# Mutating a nanobody against an ArsR family regulator

The target was a DNA-binding transcriptional regulator of the ArsR family, from Alphaproteobacteria, and the binder was a nanobody.

Target sequence: MAERLSCETANLQARIDEASAFLKKLSNPDRLLICCALCDGERSVRELEDLLGIRQPGLSQQLAELREAGLVSARKAGKQVFYQLADPRVSRFISTMHDLFCS

Starting nanobody: QWQLVESGGGLVQAGGSLRLSCTASGFTDGDYDMGWYRQTAGNEREWVAFILPKFLARYADSVKGRFTISRDNAKNTVYLQMNSLKPEDTAVYYCAAYLKHKGGLSWGQGTPVTVSS

In silico complex, binder last:
Amino acid sequence: MAERLSCETANLQARIDEASAFLKKLSNPDRLLICCALCDGERSVRELEDLLGIRQPGLSQQLAELREAGLVSARKAGKQVFYQLADPRVSRFISTMHDLFCS
Amino acid sequence: QWQLVESGGGLVQAGGSLRLSCTASGFTDGDYDMGWYRQTAGNEREWVAFILPKFLARYADSVKGRFTISRDNAKNTVYLQMNSLKPEDTAVYYCAAYLKHKGGLSWGQGTPVTVSS
Repeated sequence: MAERLSCETANLQARIDEASAFLKKLSNPDRLLICCALCDGERSVRELEDLLGIRQPGLSQQLAELREAGLVSARKAGKQVFYQLADPRVSRFISTMHDLFCS
Repeated sequence: QWQLVESGGGLVQAGGSLRLSCTASGFTDGDYDMGWYRQTAGNEREWVAFILPKFLARYADSVKGRFTISRDNAKNTVYLQMNSLKPEDTAVYYCAAYLKHKGGLSWGQGTPVTVSS
């Protein structure tokens, strides 16, 4: 009993730390908007600039933050770079946020 | 043979309101992001508002609280309700649409808005 409770406590703390890091990355309005725009599929950096109105170099900086955190990934196609969501929890989180604030 | 047609521009006194409309036609896939840019003489087009996926609207700081973007998917039309207009809002307003397989924004012809003091 005690060792199982200790393992469950350690697992709970690791899950809390992971959730906290996830929320910290998505608390920035620009990063949240980028993730929102990627919910229907990949978009190039130019597409994101056009849709979101985020000025450079800020857009590239926010994409780098998201990529380093594993929330988005990039692929190169010719002269363009395309981004997509890389963590399936992001789209679920955005859907929940939409339900709470936009319903 | 797609087309974006804006309407609703004109002359209005400061503090007044205008409602711009943009109707999309000739598009084959029906799902496209739409929004508004504006341009003053001698400057590049300025992003004003877009509707993002799941109908989340985003606005430039200079228009927040005064402008509201909405869409009617049945009519393929996006609207920009502009309230509490200021002389600084004077510009040509352009409807813009993003088609995911085209790789760039498509533009309407523009509708002039003049806000007099």

The site was mostly helical. It combined the target's hydrophobic Leu33, Cys36, Ala37, Leu51 and Leu52 with its charged Asp40, Arg43, Glu47 and Asp50, as well as His98. The nanobody met it with all three binding loops (CDR1, CDR2 and CDR3) and the framework residues Tyr37 and Trp47. Numbering runs sequentially along each chain, without an antibody scheme.

All structures and outcomes here came from computational prediction, and binding was never measured. A script chose the nanobody mutations, and each variant was compared with the best design so far, called the working design.

## Leucine 52 to isoleucine, proline 53 to asparagine, arginine 58 to asparagine

These three CDR2 mutations were predicted to tighten binding. Ile52 kept the contact with target Leu52 and added Ala37 and Leu51. Where proline had rested against target Asp40, Asn53 hydrogen-bonded to the target's Arg43 and Cys36 backbone. Asn58 still touched target Leu33, but lacked arginine's salt bridge to Asp30 and hydrogen bond to the Leu52 backbone. The nanobody's Lys54 also let go of target His98.

The new packing and hydrogen bonds may have outweighed the losses, though no single mutation can be credited. All three entered the working design.

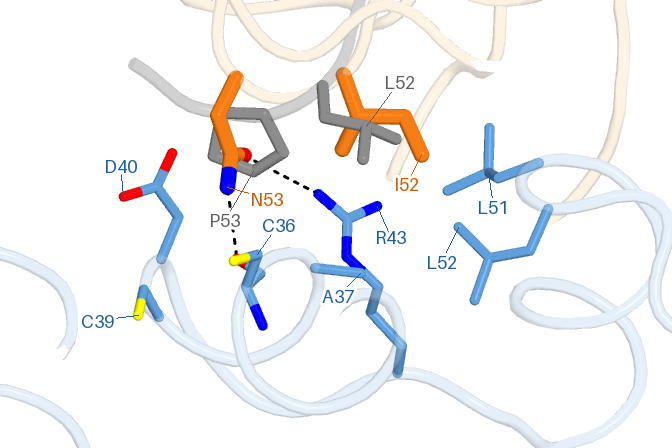
Proline 53 to asparagine and leucine 52 to isoleucine, with old side chains gray, new ones orange, and target residues including Cys36, Arg43 and Leu51 blue. Only one of the repeated predictions is pictured each time, with dashes for its possible hydrogen bonds; the text follows the consensus of the predictions, so the two can differ.

## Leucine 105 to tyrosine

Tyrosine at this CDR3 position ranked far lower. Leu105 had lain against target Asp50, and the variant could not be placed reliably on the target. The larger ring may have fitted poorly, and leucine stayed.

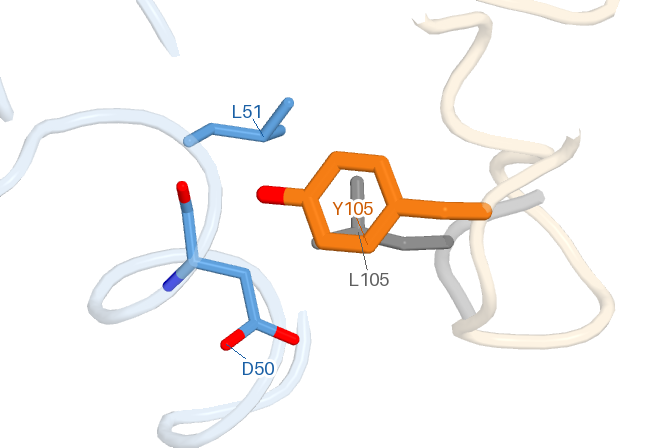
Leucine 105 to tyrosine, beside target Asp50 and Leu51.

## Asparagine 53 to glycine, phenylalanine 55 to isoleucine, leucine 105 to histidine

The calculation strongly disfavored this trio and produced no dependable complex. Glycine removed the side chain at a position that had bonded to target Cys36 and Arg43. The other mutations replaced residues touching target His98 and Asp50, so any of the three could have contributed.

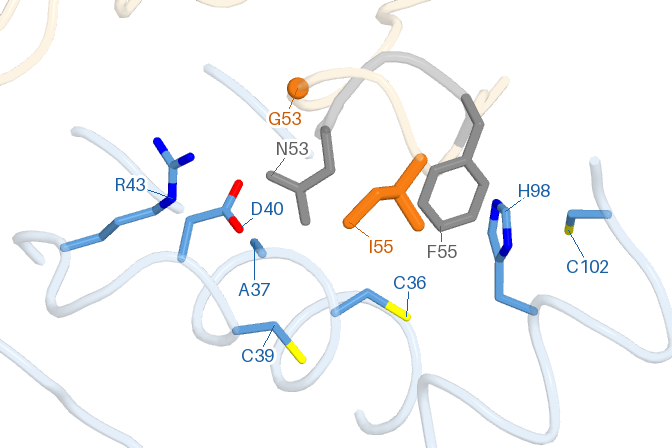
Phenylalanine 55 to isoleucine and asparagine 53 to glycine, near target Cys36, Arg43 and His98.

## Phenylalanine 55 to tryptophan

With tryptophan here in CDR2, the nanobody was predicted to bind better. Phe55 had touched only target His98, whereas the broader indole ring also reached Cys36. That was the visible difference, though not necessarily the cause. Trp55 was carried forward.

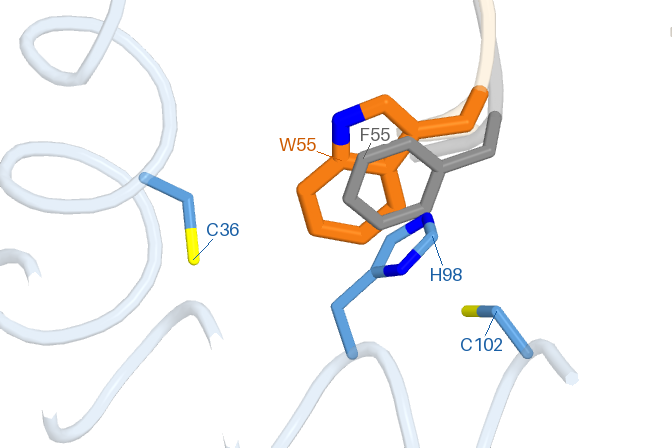
Phenylalanine 55 to tryptophan, with target Cys36, His98 and Cys102.

## Leucine 56 to tyrosine

Predicted binding became much weaker with this mutation. Leu56 in CDR2 had nestled against target Leu33 and Cys36, but tyrosine retained only Leu33. The nanobody's Asn53 also lost its contact with target Asp40 and its hydrogen bond to Arg43, suggesting that the ring disturbed the surrounding loop.

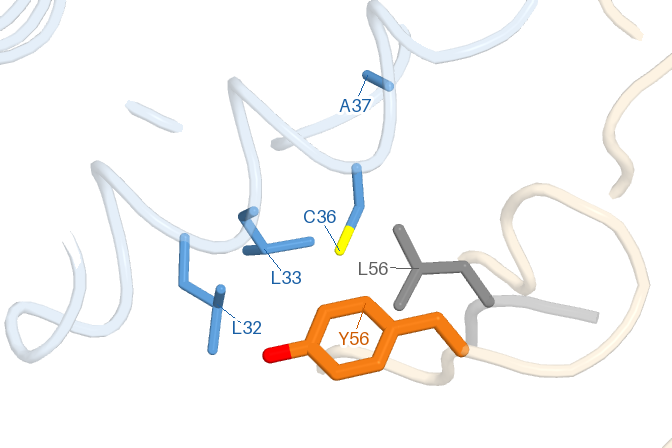
Leucine 56 to tyrosine, next to target Leu33 and Cys36.

## Leucine 105 to arginine

The arginine variant ranked lower. Where leucine had simply touched target Asp50, arginine formed a salt bridge, but it also brought positive charge close to target Arg46. Meanwhile the nanobody's Lys100 lost its salt bridge to target Glu47. Repulsion and the lost pairing may have cost more than the new one gained.

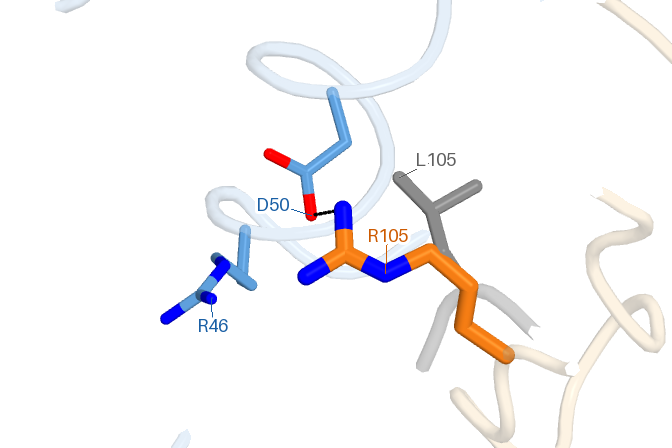
Leucine 105 to arginine, with target Arg46 and Asp50.

## Asparagine 53 to tryptophan, lysine 100 to asparagine

This pair was predicted to bind far worse, and its position on the target was uncertain. Asn53 had engaged target Cys36, Asp40 and Arg43, while Lys100 in CDR3 had bonded to the target's Glu42 backbone and paired with Glu47. Added bulk at one position and lost charge at the other are both plausible causes.

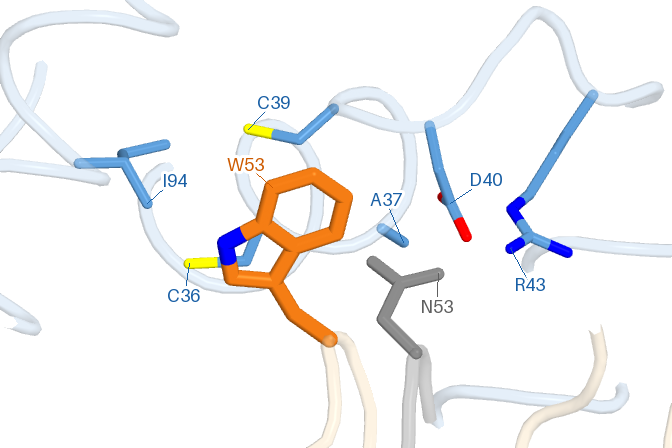
Asparagine 53 to tryptophan, among target Cys36, Asp40, Arg43 and Ile94.

## Isoleucine 52 to tyrosine

Tyrosine 52 was heavily disfavored by the calculation. Isoleucine had fitted against the target's Ala37, Leu51 and Leu52, and no trustworthy arrangement emerged after the swap. This hydrophobic patch probably had too little room for a long aromatic side chain.

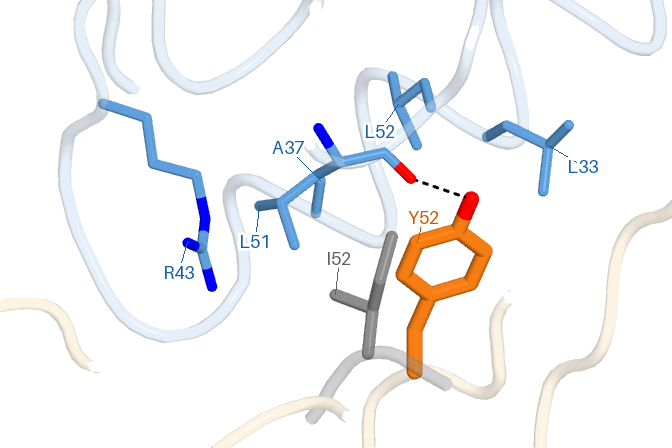
Isoleucine 52 to tyrosine, facing target Ala37, Leu51 and Leu52.

## Aspartate 33 to glutamate, tryptophan 55 to phenylalanine, leucine 56 to phenylalanine

Together these mutations were predicted to weaken binding, and the nanobody shifted on the target. In CDR1, Glu33 kept aspartate's salt bridge to target Arg43 and contact with Leu51, but approached the negatively charged Asp40. Phe55 lost target Cys36, while Phe56 traded target Leu33 for His98.

New contacts linked nanobody Ile52 to target Cys36 and nanobody Tyr98 to target Glu47. However, Asn53 parted from target Asp40 and Arg43, and Lys100 lost its salt bridge. So broad a rearrangement cannot be assigned to one mutation.

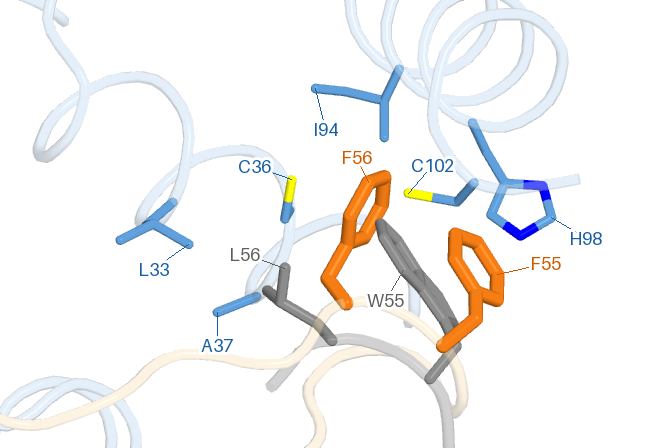
Leucine 56 to phenylalanine and tryptophan 55 to phenylalanine, near target Leu33, Cys36 and His98.

## Isoleucine 52 to tyrosine, tryptophan 55 to leucine, tyrosine 98 to asparagine

This combination ranked far lower and gave no reliable binding geometry. It replaced three packing residues, including Tyr98 in CDR3, which had covered target Glu47 and Leu51. Tyrosine 52 had already caused a large drop alone, so the result said little about the other two mutations.

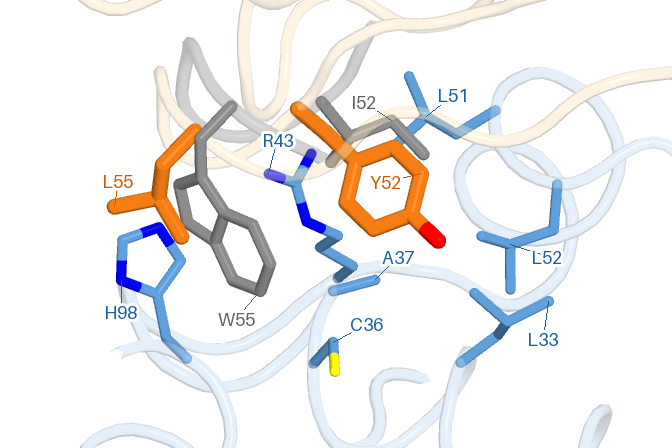
Isoleucine 52 to tyrosine and tryptophan 55 to leucine, with target Cys36, Leu51, Leu52 and His98.

## Phenylalanine 50 to tyrosine, tyrosine 98 to asparagine

The calculation disfavored this pair. Tyr50 in CDR2 met target Leu51 as phenylalanine had, but the short Asn98 only grazed target Arg43, Glu47 and Leu51. Trp55 also lost target Cys36, and Lys100 its salt bridge to target Glu47. Thinner packing at position 98 is a reasonable explanation, although the added hydroxyl at 50 was never tested alone.

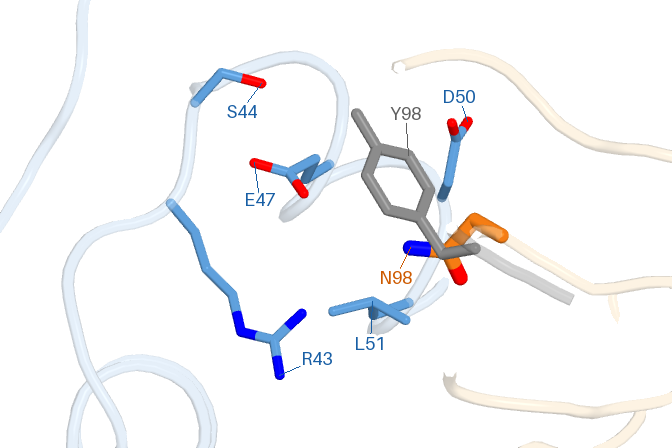
Tyrosine 98 to asparagine, beside target Arg43, Glu47 and Leu51.

## Isoleucine 52 to glutamate

Glutamate here was predicted to make binding much weaker, and no convincing complex formed in the model. Taking isoleucine's place would have pushed a charge against target Ala37, Leu51 and Leu52, whose nonpolar side chains would probably not compensate for the water it had to shed.

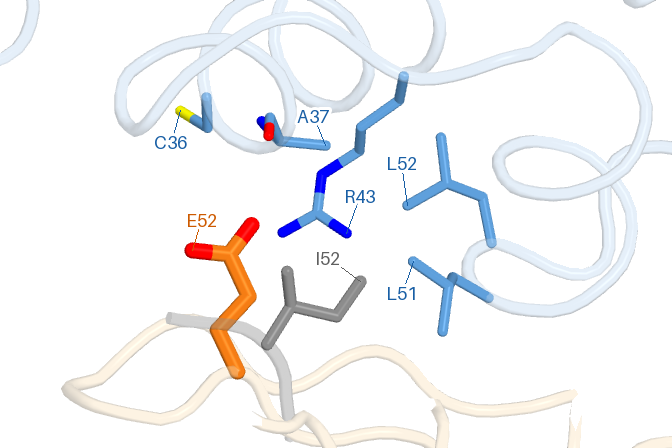
Isoleucine 52 to glutamate, overlaid on the working design's pose near target Ala37, Leu51 and Leu52.

## Phenylalanine 50 to tyrosine, isoleucine 52 to proline, tyrosine 98 to arginine

The ranking fell steeply for this variant, whose placement was left unresolved. All three original residues had touched target Leu51. Proline may have distorted CDR2, and arginine may have suited that hydrophobic surface poorly, but their effects could not be separated.

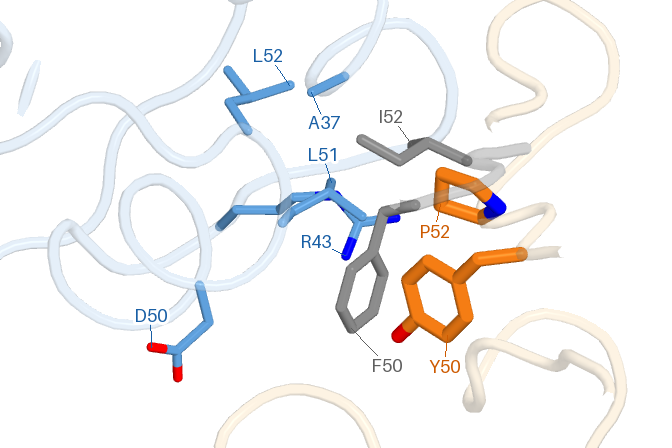
Isoleucine 52 to proline and phenylalanine 50 to tyrosine, around target Ala37, Leu51 and Leu52.

## Asparagine 53 to tyrosine

With tyrosine at 53, the nanobody was predicted to bind far worse. The ring lay against target Cys39, Asp40 and Ile94, but asparagine's hydrogen bonds to the target's Cys36 backbone and Arg43 disappeared. Nanobody Ile52 gained target Leu33, while Trp55 lost target Cys36. Extra packing apparently could not replace well-placed polar contacts.

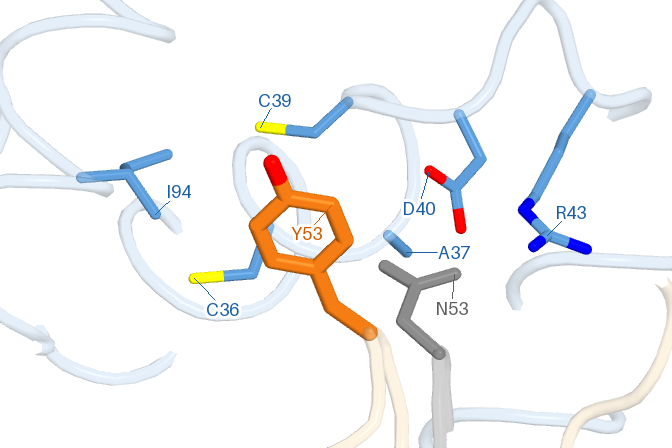
Asparagine 53 to tyrosine, with target Cys36, Cys39, Asp40, Arg43 and Ile94.

## Tryptophan 55 to serine

Serine left the ranking essentially unchanged. It made no persistent contact, whereas tryptophan had touched target Cys36 and His98. The contacts do not explain why tryptophan outranked phenylalanine yet only matched serine. The working design kept Trp55.

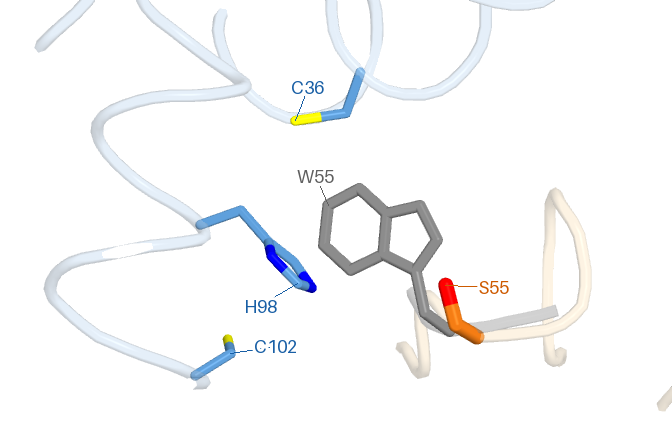
Tryptophan 55 to serine, near target Cys36 and His98.

## Phenylalanine 50 to tyrosine, asparagine 53 to glutamine, leucine 105 to valine

These chemically conservative mutations were strongly disfavored by the calculation, leaving no credible docking arrangement. Glutamine's extra carbon might have misaligned the hydrogen bonds to target Cys36 and Arg43. Altered packing against target Leu51 and Asp50, from positions 50 and 105, could also have mattered.

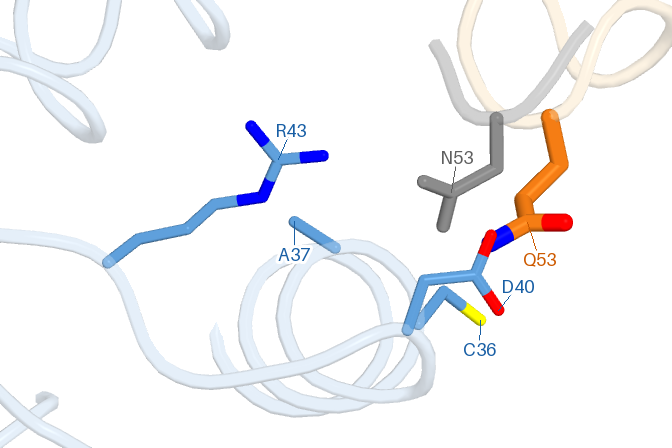
Asparagine 53 to glutamine, overlaid on the working design's pose beside target Cys36, Asp40 and Arg43.

## Alanine 57 to leucine, tyrosine 98 to leucine

The two leucines were predicted to make binding tighter. Position 57 in CDR2 had no lasting target contact before or after, and Leu98 covered target Glu47 and Leu51 as tyrosine had. Nanobody Lys100 exchanged its salt bridge with target Glu47 for a hydrogen bond to the Asp40 backbone, and nanobody Asp33 no longer sat near target Glu47. Reduced repulsion may have helped, but neither mutation was tested alone. Both were kept.

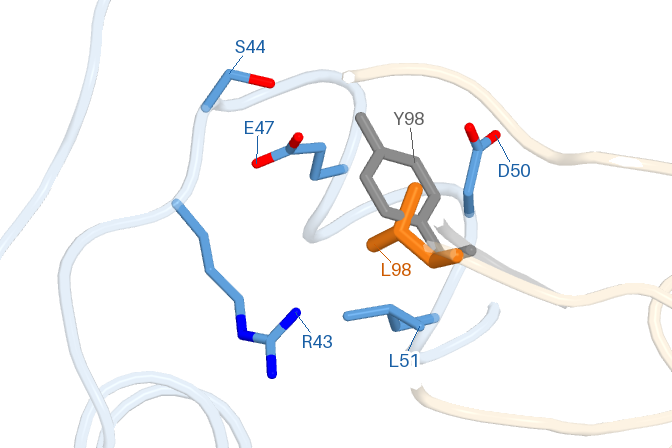
Tyrosine 98 to leucine, against target Glu47 and Leu51.

## What this target wants from a binder

The best design carried six mutations, giving Ile52, Asn53, Trp55, Leu57, Asn58 and Leu98. It ranked far higher than the starting nanobody, and its interface was predicted with moderate confidence.

Final nanobody: QWQLVESGGGLVQAGGSLRLSCTASGFTDGDYDMGWYRQTAGNEREWVAFIINKWLLNYADSVKGRFTISRDNAKNTVYLQMNSLKPEDTAVYYCAALLKHKGGLSWGQGTPVTVSS

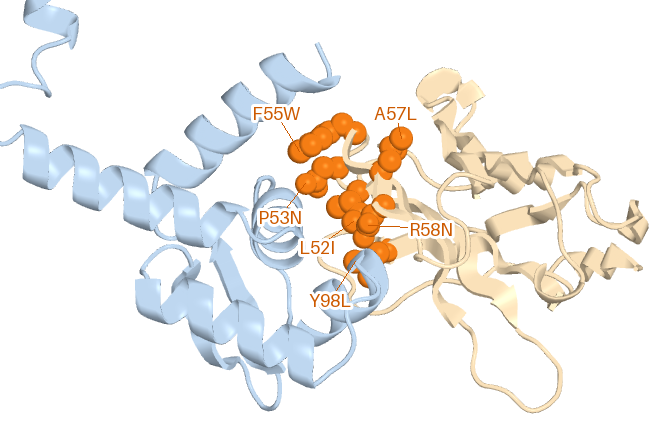
The final complex, with the target pale blue, the nanobody pale orange and the mutated side chains as orange spheres.

The predictions favored hydrophobic cover for target Leu51 and its neighbors, supplied by nanobody Trp47, Phe50, Ile52 and Leu98, with Leu56 against target Leu33 and Cys36. Branched aliphatic side chains fared best at nanobody positions 52 and 56, as did leucine at 105. Position 55 was more permissive, with tryptophan and serine ranking alike.

Around that core, the favored design placed a compact amide at 53 to bond with the target's Cys36 backbone and Arg43, and an aspartate at 33 to pair with the same arginine. Nanobody Tyr37, Trp47, Asn58 and Lys100 added hydrogen bonds to the target's backbone.

The calculation disfavored tyrosine at nanobody positions 52, 53, 56 and 105, glutamate at 52, and arginine at 105, each tested alone. At those positions, the predictions preferred modestly sized, uncharged side chains to a bigger ring or an added charge.